# Shaping a minibinder against ribosomal protein uL18

The binder covers one face of a β-sheet on bacterial large ribosomal subunit protein uL18, along with the loops around it. This surface mixes exposed aromatic and aliphatic side chains with polar groups, and lysines and an arginine line its rim. The binder is a 66-residue, three-helix protein that meets it through helices 1 and 2 and the loops following them.

Target sequence: MAFNKNLRRSRIKRSVRKKISGTDARPRLSVFKSNTGIYAQLIDDLKGHTLAQASSKELGNKANINVSTSKEVGKKLAERAVAGGLTEVVFDRNGYLYHGNVKALAEGAREGGLKF

Starting binder: SIEMAMRVLRRSLRNFEFDDEQEVREFVRHMYGDRFSEREIEYIISEMIEFFRELQAEREAAAQNQ

Computed backbone of the complex, before any changes:
């Protein structure tokens, strides 16, 4: 039987995992998936700036969220970033496993010219 | 910092046009849930929901003027 979450000890909230932080020279590639969209951004965490972004919503109303659309989102993000003079990024999975749609997005971003 | 996170989140809400408040809530928690305390995340979510509502009102007003 699982213990009650009300037995919260500070230690269960203490993630010792390294947090990826983006800069303007090497921004953080952040991915978010919902039931209705996949979204990607290049973020300078130090200044709170988004340097480029793309999402499945741009691909058409009700675009399916799959490997193909995820790859296209990644490629579009990268093309925008490269046009703005960015090439190196730090990929942040945001807790997702590196497969499926997240992997596809990353591969599309590499095809579009980003290095990571 | 909370200030830098909210700056990023506001830009995201303008650019991505999330469908509803639940999606905004999920977005904030996914982006920053492991970077801030629960109290801090609740504050950020509250601010982003209010901002989302303002954006939706702006979009609605613009559509009526077409």
């Amino acid at each position: 039987m699982a213990f009650n979450k009300n037995l919260r000890r500070s230690r269960i909230k203490r993630s010792v995992r390294k947090k990826i932080s983006g800069t303007d020279a090497r921004p953080r590639l952040s991915v978010f998936k919902s039931n209705t969209g996949i979204y990607a951004q290049l973020i300078d965490d130090l200044k709170g700036h988004t340097l480029a972004q793309a999402s499945s919503k741009e691909l058409g109303n009700k675009a399916n969220i799959n490997v193909s659309t995820s790859k296209e989102v990644g490629k579009k993000l990268a093309e925008r970033a490269v046009a703005g003079g960015l090439t190196e990024v730090v990929f942040d999975r945001n807790g997702y496993l590196y497969h499926g749609n997240v992997k596809a997005l990353a591969e599309g971003a590499r095809e579009g010219g980003l290095k990571f | 910092s909370i200030e830098m996170a909210m700056r990023v989140l506001r830009r995201s809400l303008r650019n991505f046009e999330f469908d509803d408040e639940q999606e905004v809530r999920e977005f904030v928690r996914h982006m920053y849930g492991d970077r801030f305390s629960e109290r801090e995340i609740e504050y950020i979510i509250s601010e982003m929901i209010e901002f989302f509502r303002e954006l939706q009102a702006e979009r609605e007003a613009a559509a009526q003027n077409q």

None of these binders has been made or assayed, so every structure and binding effect is a prediction. Each variant is built on the baseline, the best design so far, and replaces it only by scoring above it. All swaps are in the binder, as are all residues not labelled as the target's.

## 1. R7S + D19R + R35E

This variant scores about level with the starting design. Loop residue D19 gives up its salt bridge to target K57, R35 loses its own to target D92, and S7 hydrogen-bonds to the backbone of target G48 rather than K47. The bridges may contribute little, or removing R35's positive charge from beside target R28 may offset their loss.

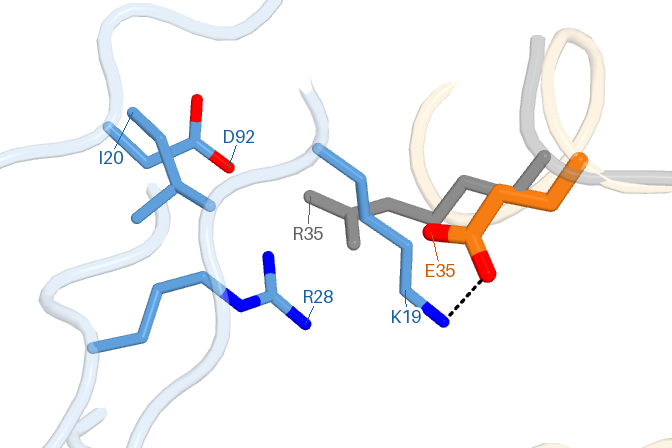
R35E near target K19, I20, R28 and D92, with the old side chain gray, the new one orange and target residues blue. These views use one predicted model apiece and draw its polar contacts as dashes; a bond that most other predictions lack is treated as absent in the text.

## 2. M4E + N15Q + A62E

The calculation disfavors this combination. In helix 1, M4 lies against target L46, K47 and G48, whereas glutamate no longer reaches the leucine. Q15 preserves the hydrogen bond to target Q53, and position 62 is off the interface. Lost hydrophobic contact at position 4 is a plausible cause, though it is not isolated.

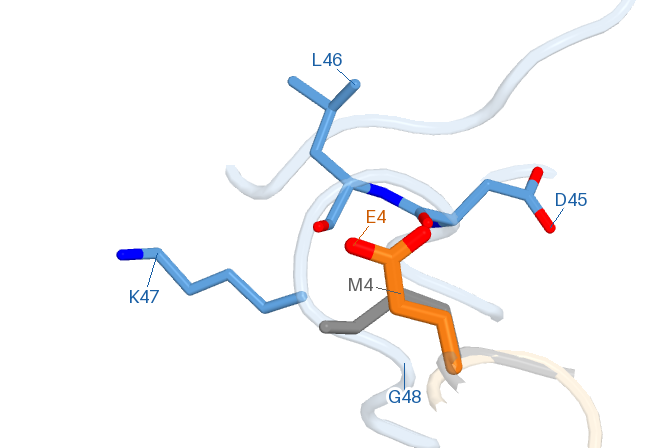
M4E beside the target loop from D45 to G48.

## 3. S12E + F27Y

The pair is predicted to bind far worse. E12 still hydrogen-bonds to target Q41, and Y27 in helix 2 now bonds to it too while staying against target F32. R7 slips off target G48. An added hydrogen bond need not help: the larger, more polar side chains may crowd this site or be costly to strip of water.

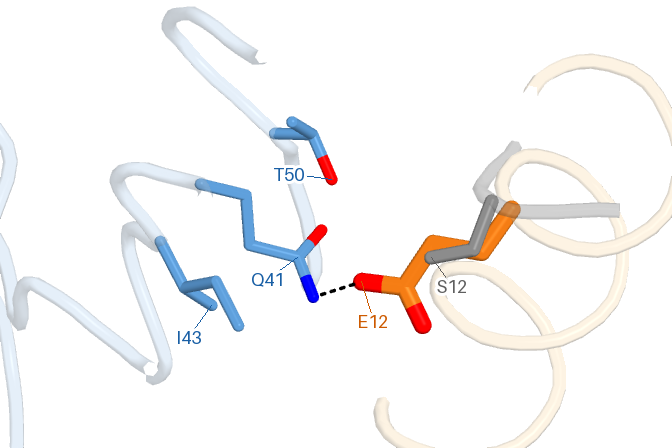
S12E with target Q41, I43 and T50.

## 4. M4E + V8L + F16L

These swaps score below the baseline. E4 has no lasting contact, L8 shifts from target G48 to H49, and R7 lets go of the same loop. L16 retains most of phenylalanine's partners but misses target S55. The pattern suggests that helix 1 sits less snugly.

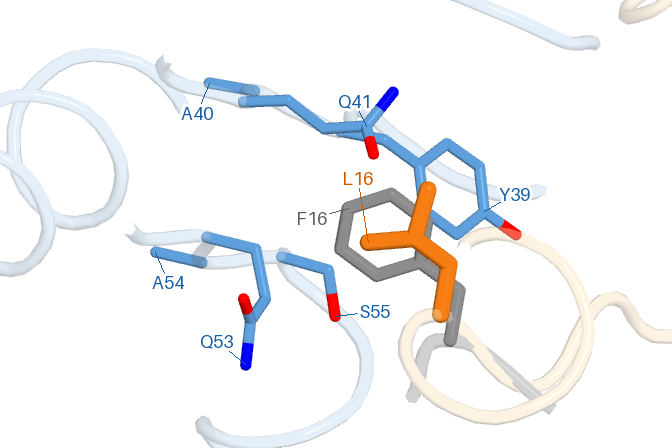
F16L among target Y39, Q41, Q53 and S55.

## 5. V8F + F27L + M31L

By the model, this variant is far less likely to bind. F8 and L27 keep their predecessors' partners, but L31 only grazes target S30, and M4 and R7 lose part of their hold on target L46–G48. All three swaps remain hydrophobic, which points to shape: a ring at position 8, for instance, could lift its neighbors away.

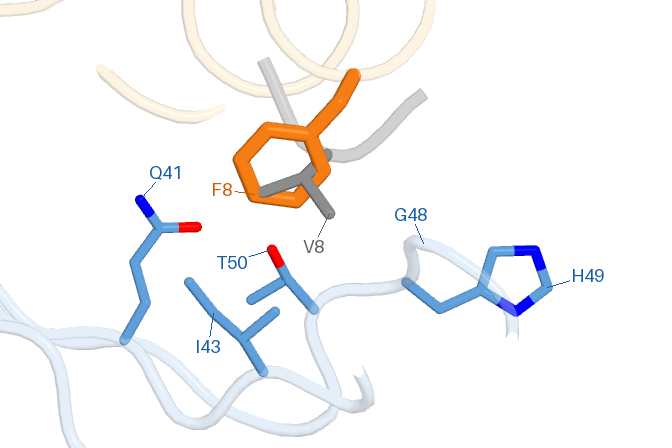
V8F near target I43, G48, H49 and T50.

## 6. M4Q + R7N

Predicted binding is worse with this pair. Q4 trades methionine's packing against target L46 for a hydrogen bond to its backbone, and the short N7 misses the backbone of target K47. R11 settles against target T50, apparently without making up for the looser fit nearby.

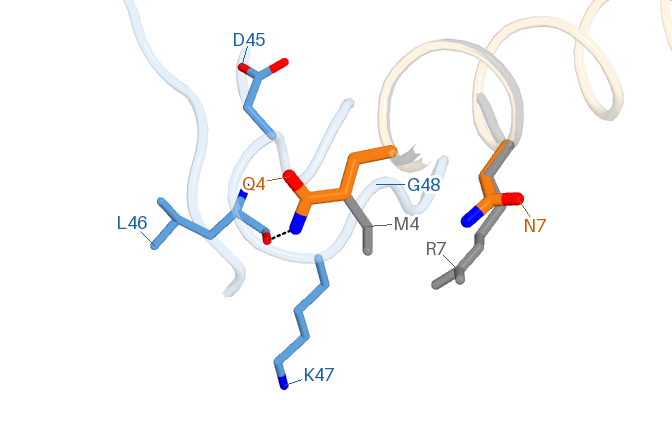
M4Q and R7N beside target D45–G48, with the old binder overlaid on the new pose.

## 7. E23Q + M31K

The variant scores below the baseline. From helix 2, E23 hydrogen-bonds to target S34, T36 and Y39, a hydroxyl-rich cluster well suited to a carboxylate. Glutamine holds only the serine. K31 bonds to target S30 and Q41 but may partly bury a charge, and E26 leaves target F32. Either swap could be responsible.

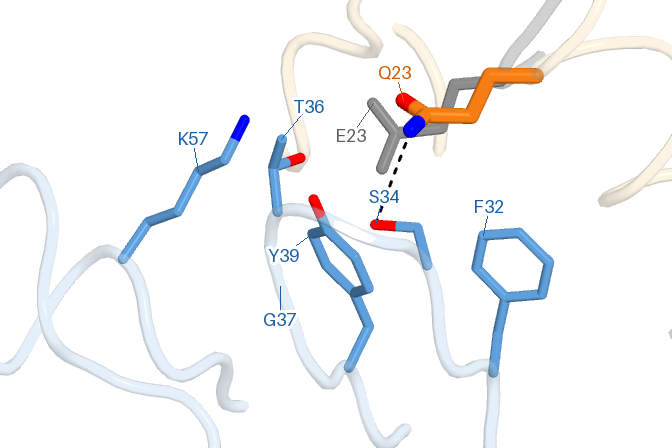
E23Q facing target S34, T36 and Y39.

## 8. R11Q + E26D + F52Y

The calculation favors this set, which becomes the baseline. Where R11 merely brushes target T50, Q11 lies along target H49 and T50 and hydrogen-bonds to the backbone of target G48 and T50. An amide can both donate and accept, a good match for exposed backbone. D26 stays against target F32 and Y52 is off the interface, making Q11 the likeliest contributor.

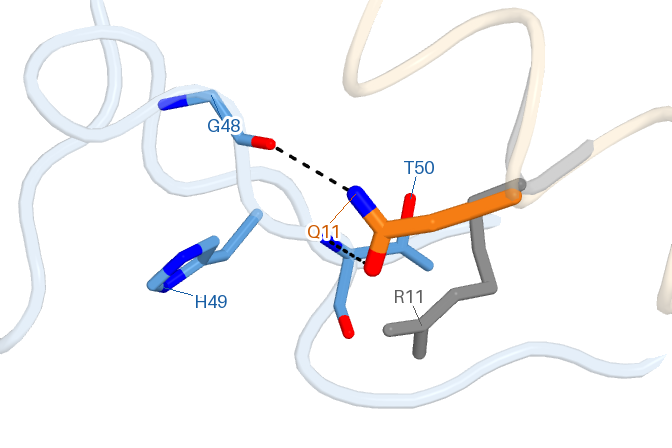
R11Q alongside target G48, H49 and T50.

## 9. R10Y + E17P + I45L

This variant is predicted to bind better, and all three swaps carry forward. P17 rests against target K57, which glutamate hardly reaches, while F16 loses contact with target A54. Positions 10 and 45 have no lasting target partner. Proline may stiffen the loop between F16 and F18, though its share of the gain is unknown.

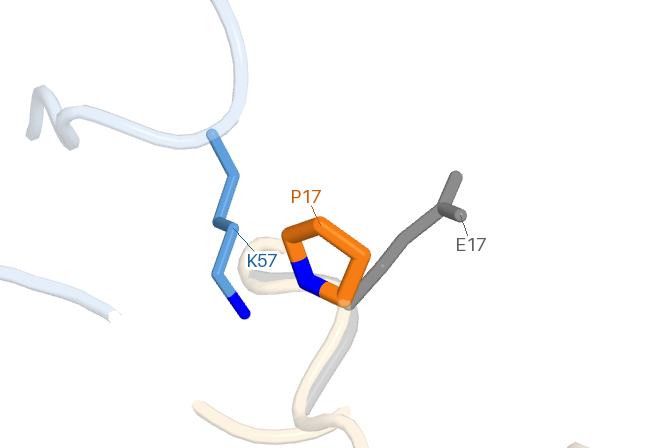
E17P next to target K57.

## 10. R7P + F18N + R35M

The result scores far below the baseline. N18 abandons the aromatic contact with target F32 and Y39, and M35 loses the hydrogen bond to the backbone of target I20. Q11's backbone bonds and P17's contact also disappear. Proline lacks the backbone NH that a helix relies on, so P7 may distort helix 1.

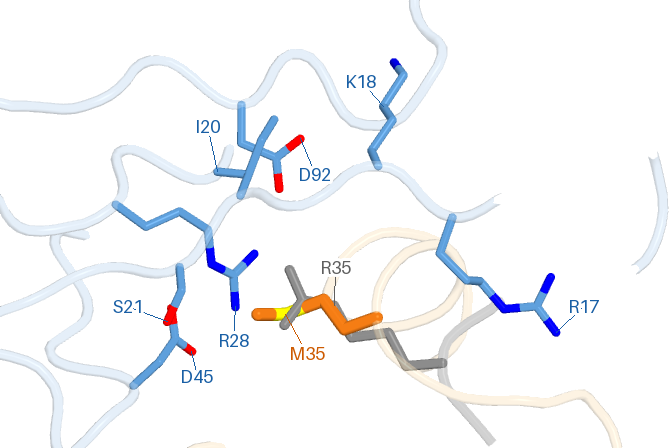
R35M near target I20, R28, D45 and D92.

## 11. E3M + E42Q

The model rates this pair more likely to bind, and it joins the baseline. Neither position, in helix 1 or helix 3, steadily touches the target before or after, so contacts do not explain the gain.

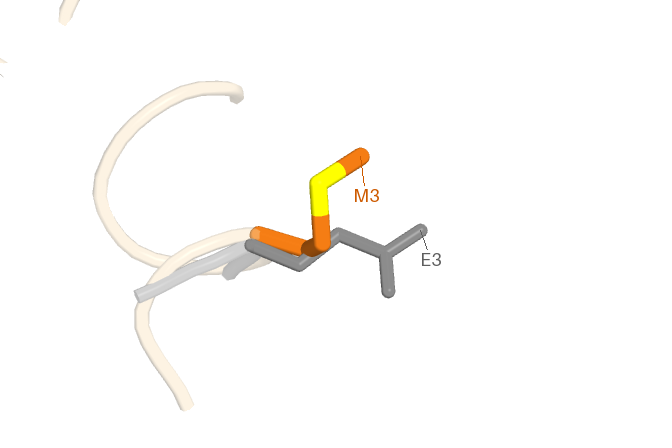
E3M, with no target residue close enough to draw.

## 12. F18D + E23V + Y32F

These swaps are strongly disfavored by the calculation. D18 gains a hydrogen bond to target T36 and a salt bridge to target K57, but leaves target F32 and Y39. Valine cannot reproduce E23's hydrogen bonds, and F16 pulls away from target Q41 and Q53. Binder position 32 remains marginal. The new contacts seem a poor exchange for the aromatic packing and polar network.

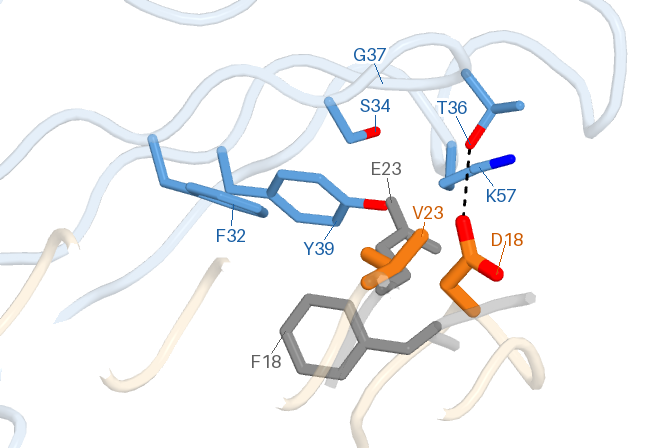
E23V and F18D with target F32, S34, T36, Y39 and K57.

## 13. N15Q + F36L + E50P

This combination scores above the baseline and replaces it. The longer Q15 stays against target Q53 and adds hydrogen bonds to target Q41 and T50, while Q11 gains a further bond to that threonine. Binder positions 36 and 50 lie outside the interface. N15Q does not make these bonds in variant 2, so its effect may depend on having Q11 one helical turn away.

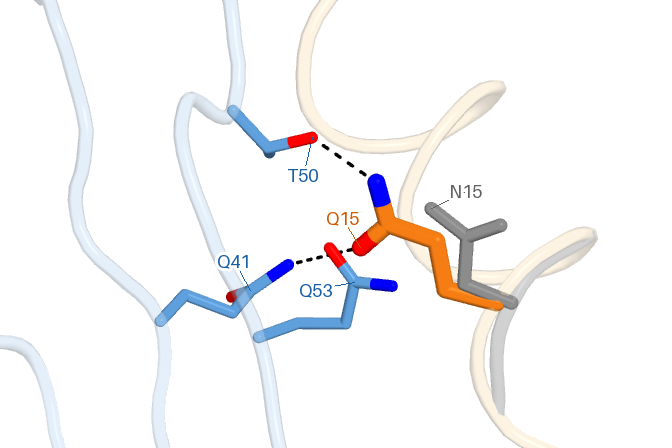
N15Q among target Q41, T50 and Q53.

## 14. M3E + Q11R + P17K

The variant is predicted to bind worse. Restoring arginine removes Q11's hydrogen bonds, and Q15 switches its bonding from target Q41 and T50 to target Q53, supporting the idea that the glutamines cooperate. K17 only skims target K57, and E3 undoes part of variant 11, so the cost may be shared.

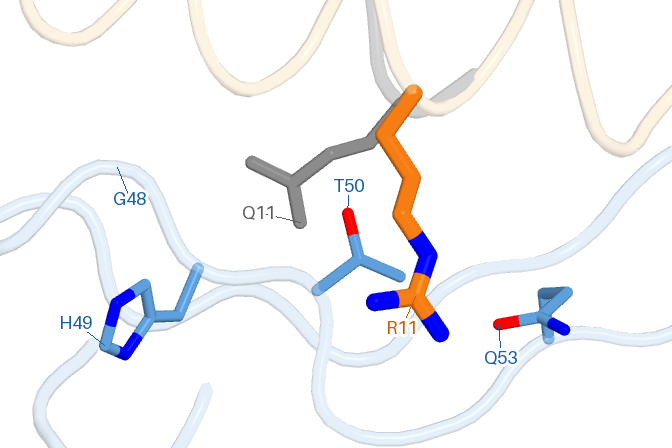
Q11R beside target G48, H49, T50 and Q53.

## 15. V8Y + Q15R + M31Q

Binding becomes far less likely, by the model. Y8 touches target I43 and G48 just as valine does, finding no new partner for its bulk. R15 bonds to the backbone of target T50 but no longer to target Q41, and Q11 loses a bond to the threonine. Q31 gains one to target S30. As in variant 5, crowding at position 8 is a reasonable suspect.

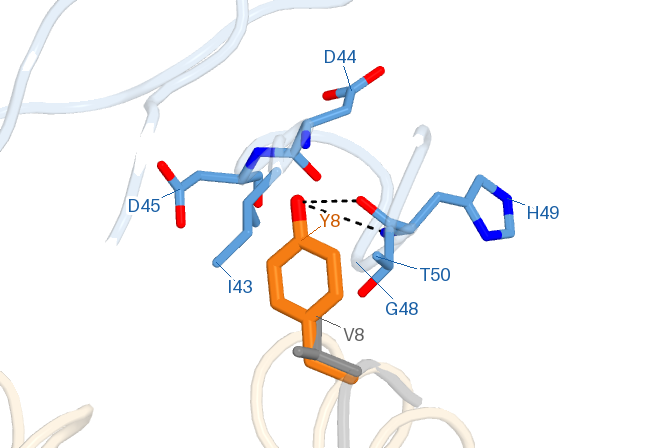
V8Y near target I43, G48 and H49.

## 16. D19Y + R35E

Predicted binding is essentially unchanged, so the baseline stays. Y19 leans on target T36 in place of aspartate's hydrogen bond and salt bridge. E35 pairs with target K19 where arginine pairs with target D92, and H30 loses its bond to target Y96. Together with variant 1, this suggests that these loop positions are tolerant, at least when swapped together.

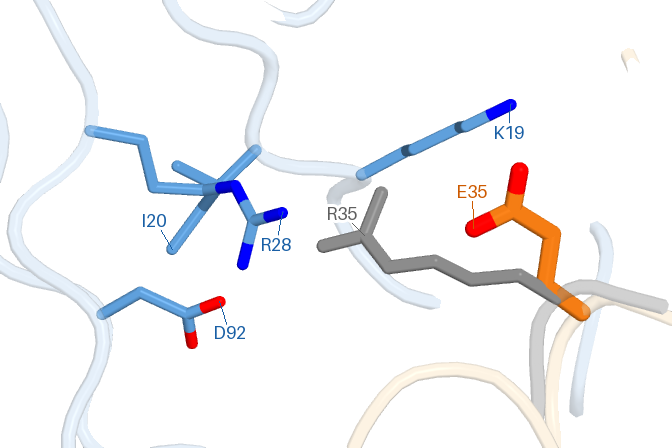
R35E with target K19, I20, R28 and D92.

## 17. R7S + Q11M + F16Y

This set scores below the baseline. M11 covers target H49 and T50 without glutamine's hydrogen bonds, and Q15 again loses its own. Y16 shifts from target Q41 and Q53 toward target K57. Because R7S also appears in the neutral variant 1, the other two swaps are the likelier causes.

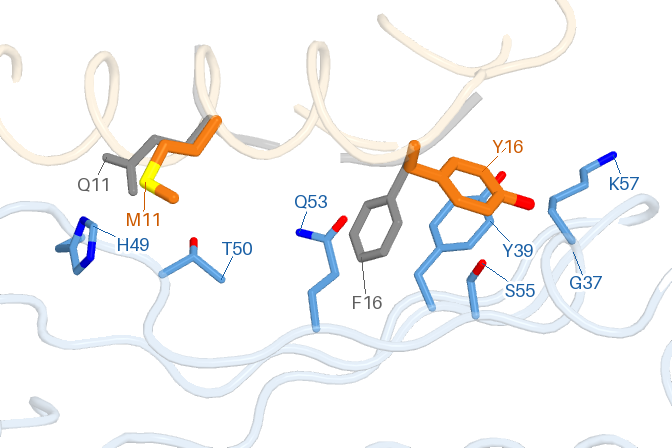
F16Y and Q11M with target Y39, H49, T50, Q53, S55 and K57.

## 18. R7E + F18Y + F27I

The calculation heavily disfavors this variant. Y18 and I27 keep the same aromatic partners, but E7 loses the backbone bond to target K47, Q11 loses a bond to target T50, and S12 and Q15 release target Q41. Helix 1 may have shifted, though the contacts do not reveal which swap would move it.

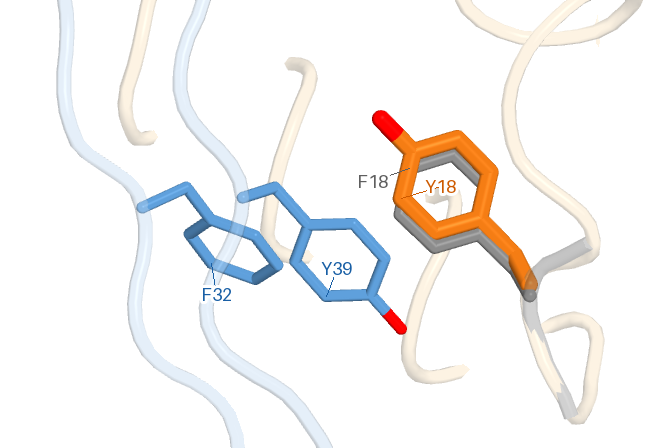
F18Y against target F32 and Y39.

## What uL18 asks of a binder

Variant 13 is the best design overall and is predicted to bind far better than the start, with a confidently modelled interface. It carries E3M + R10Y + R11Q + N15Q + E17P + E26D + F36L + E42Q + I45L + E50P + F52Y.

Final binder: SIMMAMRVLYQSLRQFPFDDEQEVRDFVRHMYGDRLSEREIQYILSEMIPFYRELQAEREAAAQNQ

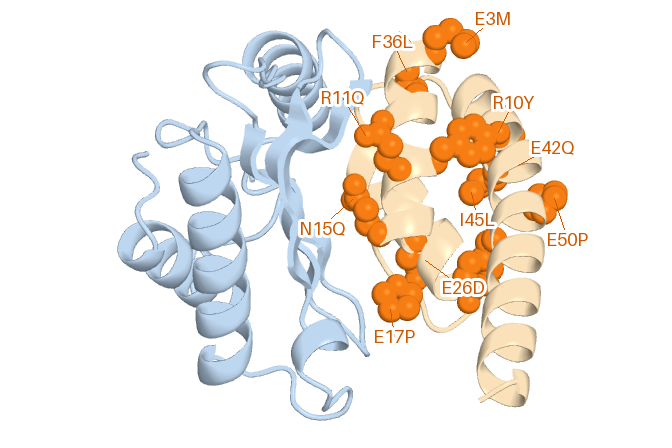
The final complex, with the target pale blue, the binder pale orange and side chains that differ from the start as orange spheres.

Because swaps always come in groups, preferences at single positions are inferences. Along helix 1, the predictions favor hydrophobic M4 and compact V8 against target I43 and L46–G48, with R7 reaching the loop's backbone. Further along, they favor neutral hydrogen-bonding side chains, Q11, S12 and Q15, facing target Q41 and G48–T50.

Around target F32 and Y39, they favor phenylalanines at 16, 18 and 27, with proline at 17 and a carboxylate at 23 for the hydroxyl cluster. H30 contacts target V31, F32, N94 and Y96 but is never varied. The salt bridges at 19 and 35 appear negotiable.

The calculation disfavors variants that put polar residues at 4, bulk at 8 or proline at 7, and those that replace Q11, S12, E23, M31 or the interface phenylalanines. Above all, the predictions argue against adding a hydrogen bond or salt bridge at the expense of well-fitted nonpolar packing.